# Fitting a minibinder to a bacterial EVE domain

A protein surface that mixes oily, polar and charged side chains poses a chemical problem. Covering the oily groups is favorable, but stripping water from their polar neighbors has a cost. Here a 90-residue helical minibinder meets such a site on a bacterial EVE domain-containing protein.

The target sequence: MAYWLVKSEPSAWSWQQQVAKGAKGEAWTGVRNFTARQNLVAMKKGDQAFFYHSNEGKEIVGIAEIIREAYPDPTDKTGRFVCVDIKADKPLKTPVTIAAVKADKRLADMALVKYSRLSVQPVTPAEWKMVCKMGGL

The starting binder: QELERIRRQIRLIRQVIRLRRQRPSPDVPPSDEELDAAIDAAARLSLQPGMEADEMVEAGAEGDPRYQSLRATHDELFEADQELRRLRAQ

Predicted starting complex, target first:
Amino acid sequence: MAYWLVKSEPSAWSWQQQVAKGAKGEAWTGVRNFTARQNLVAMKKGDQAFFYHSNEGKEIVGIAEIIREAYPDPTDKTGRFVCVDIKADKPLKTPVTIAAVKADKRLADMALVKYSRLSVQPVTPAEWKMVCKMGGL
Amino acid sequence: QELERIRRQIRLIRQVIRLRRQRPSPDVPPSDEELDAAIDAAARLSLQPGMEADEMVEAGAEGDPRYQSLRATHDELFEADQELRRLRAQ
């Protein structure tokens, strides 16, 4: 079981829209960063990811599950990039803001803190547990 | 210099992999906790060279020898991470 974080601008694709897709889920397309691509390649079916609202939201709002491992991104004409499919699993009871994460010294090395431009990131088991607790889970 | 430090860490991580796979088992094999720490280290160490290489792509600098060094370093950590996860799942 591995843990991840994926970023989405809520005006483009929100947690509510992800929830509306139900068990069918949605392809996580549009990743064009190689480091993020390799993180997608590393994902396994059943892995869990924090769903982070970037820009206006700047908060973790829910947990998604990887339901299809990496395959060619149909929106990518070059053939270089991949996507996975995810579904919404459950919302956090309390959204966890980036400010709250940055204020906690135990999370200082979290990729969300260190690499603001990385849209698909690993999360350690210790970080996962702490953020889930902050989110009321 | 930073890449050299990261490459020394790759050698230490690779030693954890070798010892965990060793048959017959060493007297004190790496524990599951040590594998978990190595996984976390590999994943975290890979991000800086990966993101720097990605910035070089955005700048059109893929021909610079530093790009190849950064990408190779990232790829070695990625492969180590994947192998550690396979060993941990056994």

All structures here are modeled, and every effect on binding is an estimate that no experiment has tested. Each trial makes one change to the best design so far and is judged against it.

1. Binder Q48 only grazes target Y115. Would Q to G at position 48 weaken the binder's hold? Yes, the predicted loss is large, and no reliable bound arrangement emerges. With so little contact at stake, the likely cause is that flexible glycine destabilizes the binder's second helix, which supplies most of the interface.

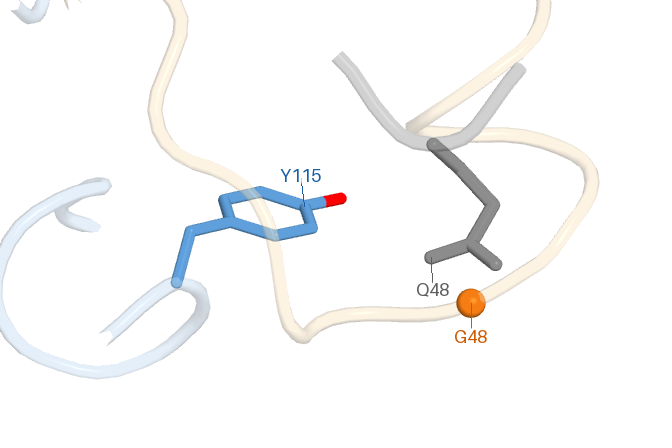
Q to G at position 48 is overlaid on the earlier pose, with the old residue gray, the new one orange and target Y115 blue. Throughout, dashed lines are the polar contacts of just the one model drawn; the discussion ignores those that don't recur across predictions.

2. Binder E55, on the same helix, brushes target R117. Is the binder improved by E to Q at position 55? It appears not: predicted binding is far worse, and the binder's placement becomes uncertain. Losing a negative charge near arginine may matter, though such faint contact hardly explains the size of the drop.

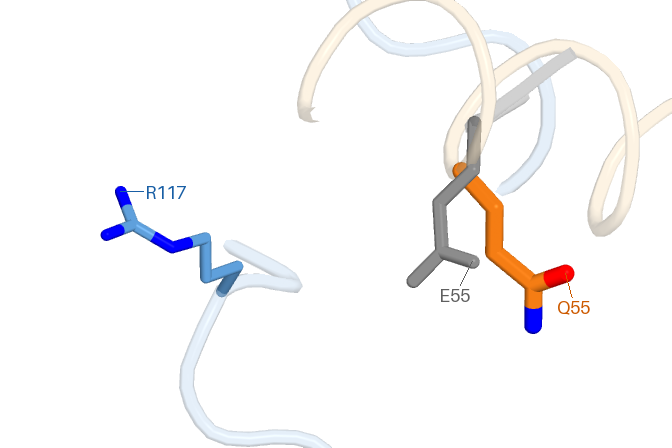
E to Q at position 55 is shown beside target R117.

3. Binder L47 nestles against target Y115, L118 and P122. Is binding preserved, improved or reduced following L to D at position 47? Sharply reduced, by prediction, with no convincing complex. Burying a charged aspartate among these largely nonpolar side chains is probably too costly.

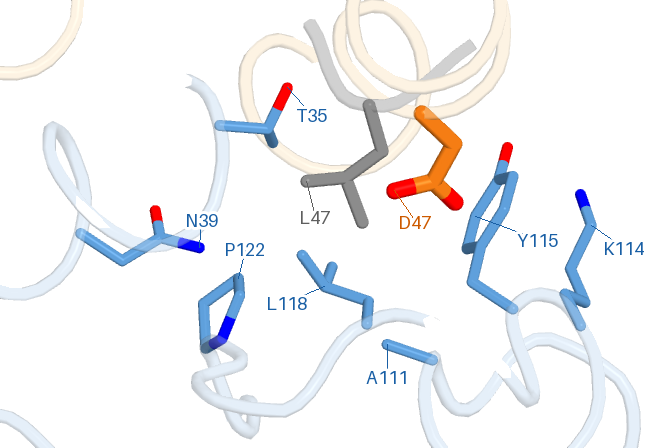
L to D at position 47 is overlaid on the earlier pose, near target Y115, L118 and P122.

4. Binder M51 lies against target T35, R117 and L118. Would M to N at position 51 compromise the hold? Yes, the modeled hold weakens. Asparagine trades those contacts for target Y115, and binder D54 loses its packing with target F34. A short polar group probably cannot replace methionine's oily reach.

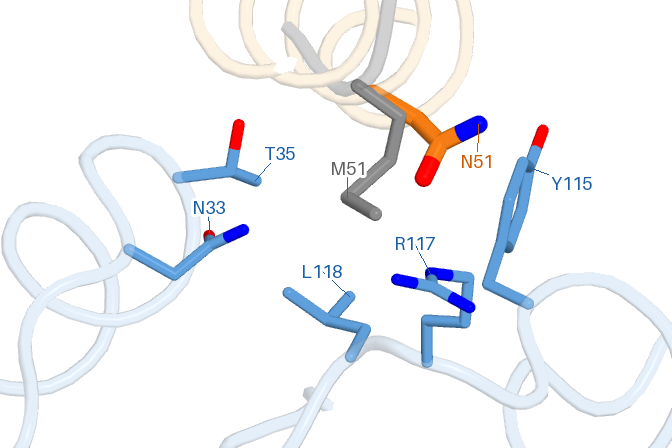
M to N at position 51 appears with target T35, Y115, R117 and L118.

5. Binder E58 makes only glancing contact with target R117. Does E to R at position 58 improve the binder? Apparently not; predicted binding is about the same, so E58 stays. Two positive charges now sit close together, while binder M51 gains contact with target Y115. Surrounding water may soften the repulsion.

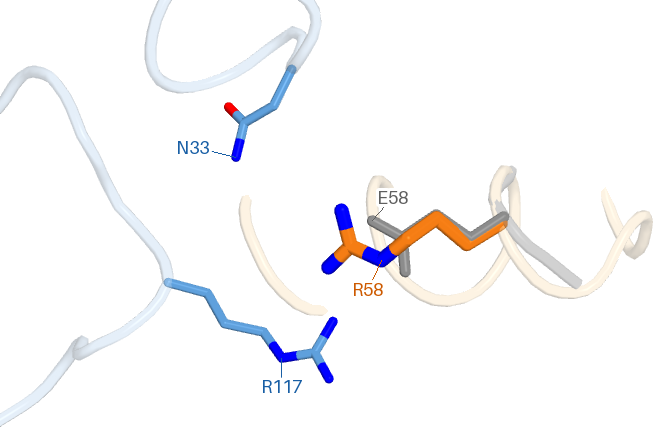
E to R at position 58 appears with target N33 and R117.

6. Binder D54 touches target F34 and hydrogen bonds to target N33 and T35, including the latter's backbone. How does binding fare following D to I at position 54? It is predicted to fall. Isoleucine still touches F34, but its side chain cannot hydrogen bond, which likely explains the decline. Binder G50 also loses its backbone bond to T35.

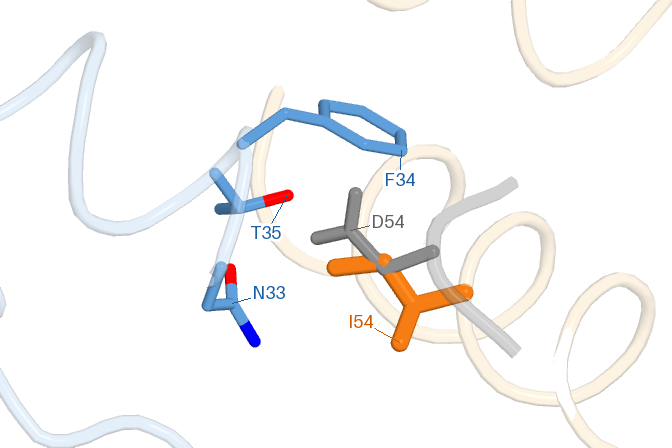
D to I at position 54 is shown with target N33, F34 and T35.

7. Binder A43 rests on target P122. Would A to L at position 43 loosen the hold? Unlikely; the predicted hold tightens, and the change is carried forward. Leucine keeps the P122 contact and also reaches target W4, probably filling nonpolar space that alanine leaves empty.

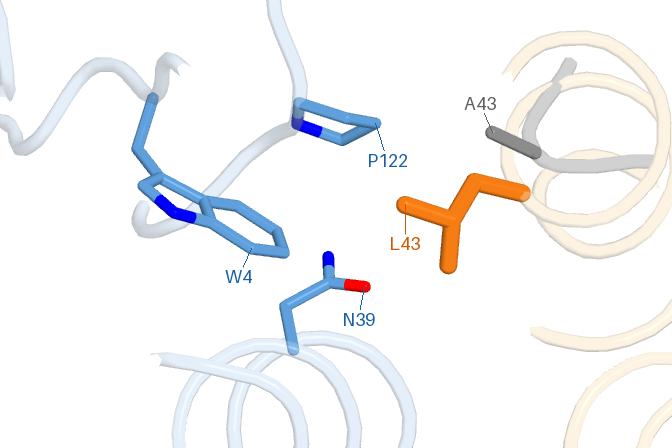
A to L at position 43 appears with target W4, N39 and P122.

8. Binder D40 sits against target T124. Is the binder improved by D to P at position 40? It appears so: computed binding improves, and P40 joins L43 in the best design so far. Proline touches target T124 and P125, although binder R44 loses contact with T124. Proline often disrupts helices, but here its nonpolar ring may fit well enough to repay any strain.

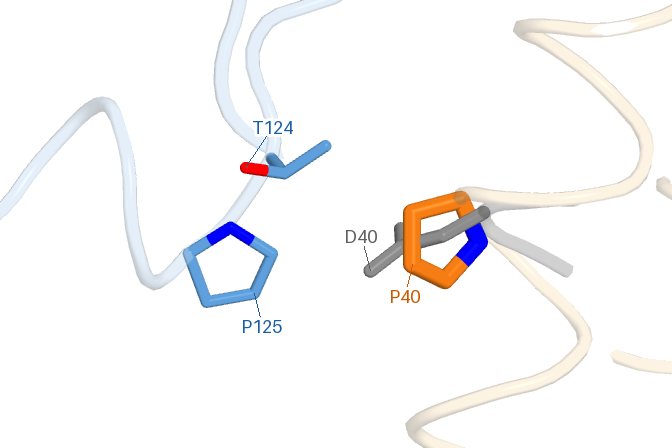
D to P at position 40 is shown beside target T124 and P125.

9. Binder M51 still meets target T35, R117 and L118, and its backbone now hydrogen bonds to T35. Is binding preserved, improved or reduced following M to S at position 51? Greatly reduced in the prediction, with no dependable placement. Like asparagine, serine seems too short and polar for this patch.

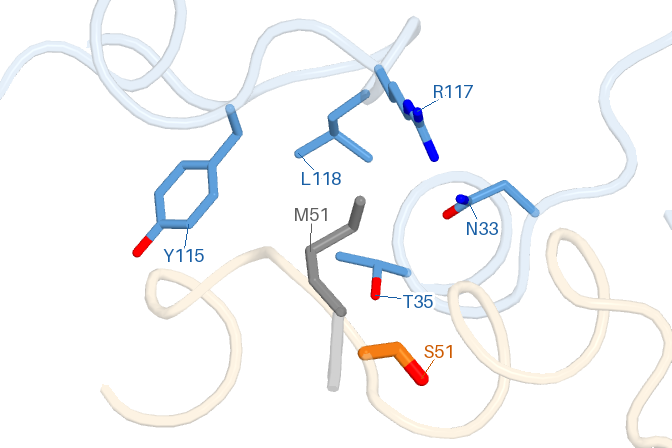
M to S at position 51 appears with target T35, R117 and L118.

10. Binder L43 contacts target W4 and P122. Would L to I at position 43 compromise the hold? Yes, weaker binding is expected. Isoleucine touches the same residues, so the contacts do not explain the loss. Branching closer to the backbone may make the fit less comfortable.

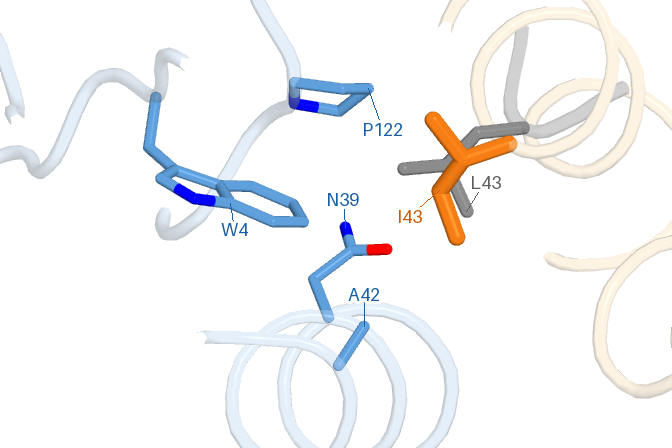
L to I at position 43 is shown with target W4 and P122.

11. Is the binder improved by L to A at position 47, where leucine meets target Y115, L118 and P122? It appears not; predicted binding worsens greatly, and no credible complex results. Alanine adds no charge, which suggests that this spot needs leucine's bulk as well as its oiliness.

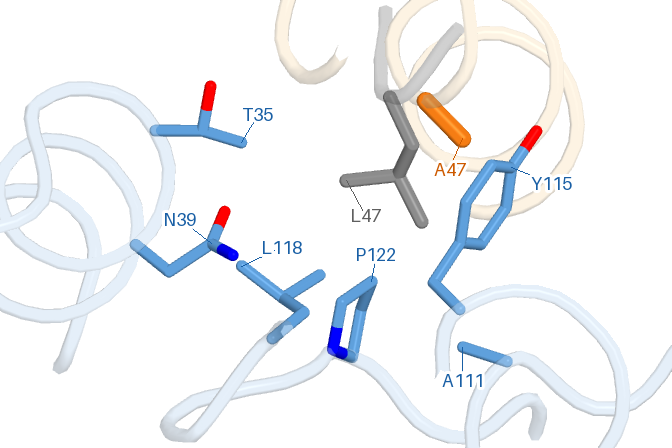
L to A at position 47 is overlaid on the earlier pose, near target Y115, L118 and P122.

12. In the best design so far, binder E58 forms a salt bridge with target R117. What happens to binding following E to K at position 58? It is roughly preserved in the model, and the change is not kept. Lysine finds no lasting partner, but binder E55 now pairs with R117, possibly compensating.

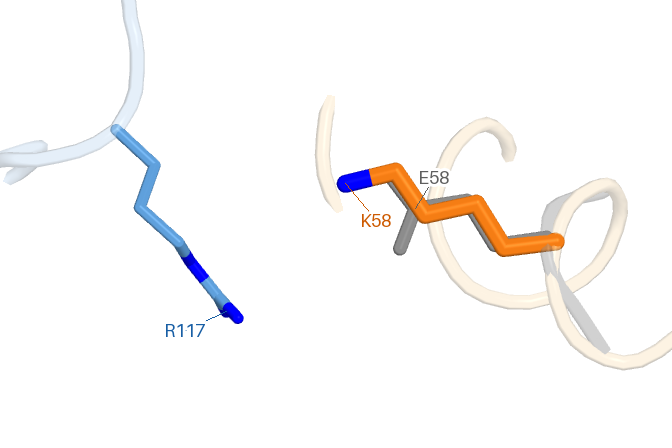
E to K at position 58 appears beside target R117.

13. Would L to F at position 43, where binder leucine touches target W4 and P122, weaken the hold? Yes, the computed loss is large. Phenylalanine keeps both partners and adds target N39, but binder P40 loses target P125. The bigger ring may push this part of the helix out of place.

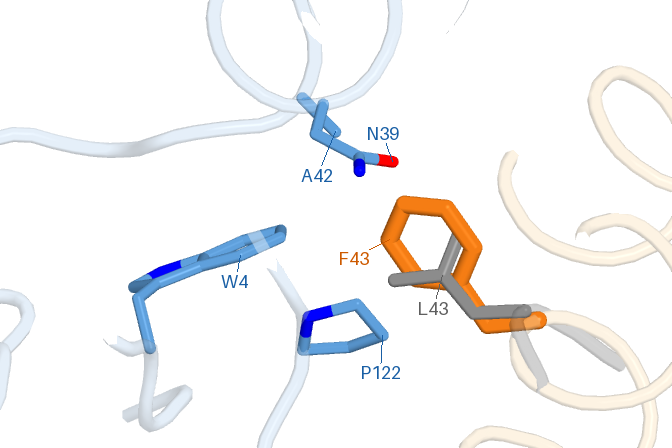
L to F at position 43 is shown with target W4, N39 and P122.

14. Is the binder improved by E to L at position 58, replacing the glutamate paired with target R117? Seemingly not; predicted binding hardly moves, and E58 remains. Leucine makes no stable contact, while binder M51 gains target Y115. Binder E55 again pairs with R117, which may make the original bridge dispensable.

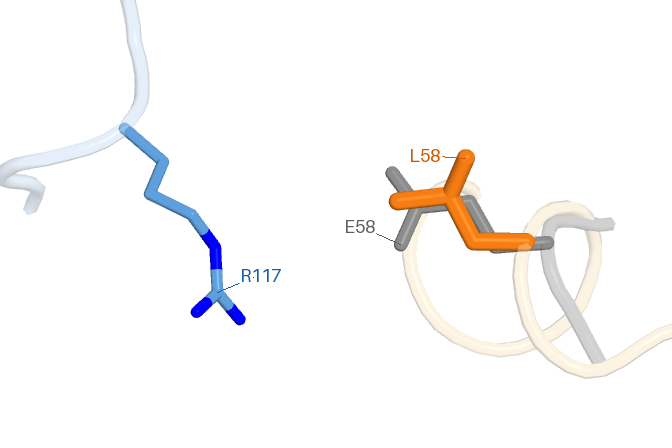
E to L at position 58 appears beside target R117.

15. Is binding preserved, improved or reduced following L to H at position 47, facing target Y115, L118 and P122? The prediction is a steep reduction. Histidine keeps those neighbors, touches target T35 and hydrogen bonds to target N39, while binder P40 loses target P125. The new bond probably cannot repay burying a polar, differently shaped ring.

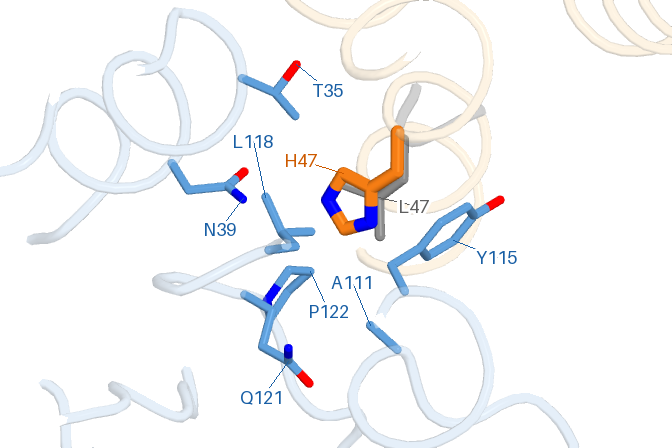
L to H at position 47 appears with target T35, N39, Y115, L118 and P122.

16. Binder D54 still hydrogen bonds to target N33 and T35. With binder L43 and P40 in place, would D to I at position 54 compromise the hold? Yes, severely, by prediction. Isoleucine lies against target N33 and F34, but the hydrogen bonds vanish and binder P40 leaves target T124 and P125. Despite new contacts elsewhere, the helix seems to have lost an anchor.

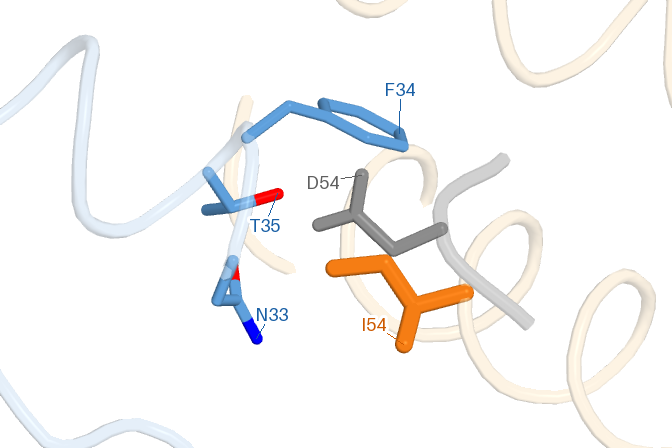
D to I at position 54 is shown with target N33, F34 and T35.

17. Binder R44 hydrogen bonds to the backbone of target D109, touches target M110 and forms a salt bridge with target E127. Is the binder improved by R to K at position 44? It appears not; expected binding is much the same, so R44 stays. Lysine keeps the bond and bridge, adds a bridge to D109 and swaps M110 for target T124. Either positive side chain seems to serve.

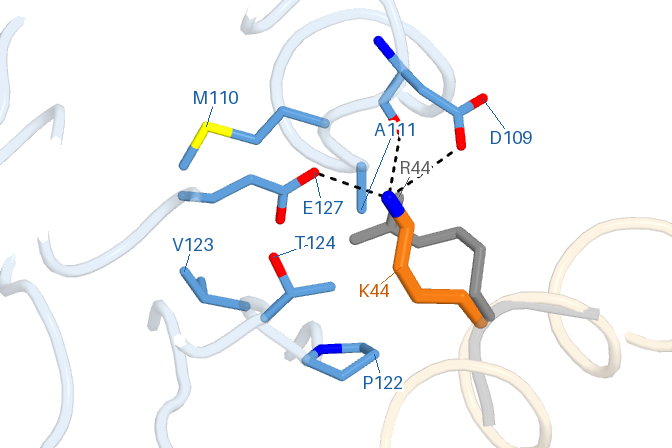
R to K at position 44 appears with target D109, M110, T124 and E127.

The best design overall carries A to L at position 43 and D to P at position 40, and is predicted to bind better than the start, with a confidently modeled interface.

Its sequence: QELERIRRQIRLIRQVIRLRRQRPSPDVPPSDEELDAAIPAALRLSLQPGMEADEMVEAGAEGDPRYQSLRATHDELFEADQELRRLRAQ

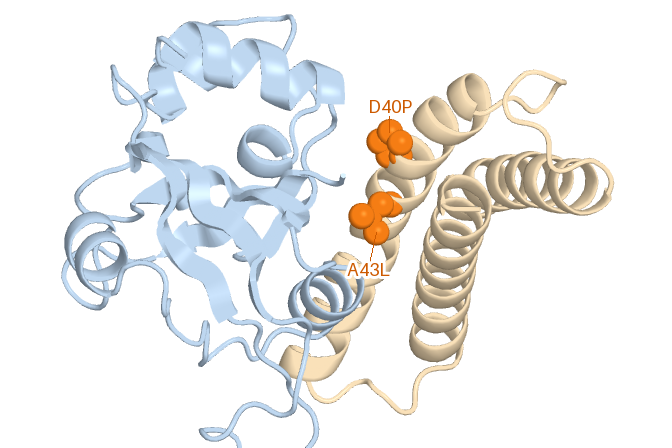
The final complex shows the target in pale blue and the binder in pale orange, with the changed side chains as orange spheres.

The predictions favor a binder whose second helix presents a closely fitted nonpolar stripe: proline at 40 against target T124 and P125, leucine at 43 against target W4 and P122, leucine at 47 against target Y115, L118 and P122, and methionine at 51 across target T35, R117 and L118. On the third helix, binder R71, H74 and F78 cover target F34, Q38 and V41, though no trial tests them.

Around the stripe, they favor aspartate at 54 for hydrogen bonds to target N33 and T35, and glutamate at 55 near target R117. Arginine or lysine suits position 44, and 58 tolerates every replacement tried. They disfavor glycine at 48, small or polar residues at 47 and 51, and isoleucine or phenylalanine in place of leucine at 43. On this target, matching shape and polarity appears to matter more than touching additional residues.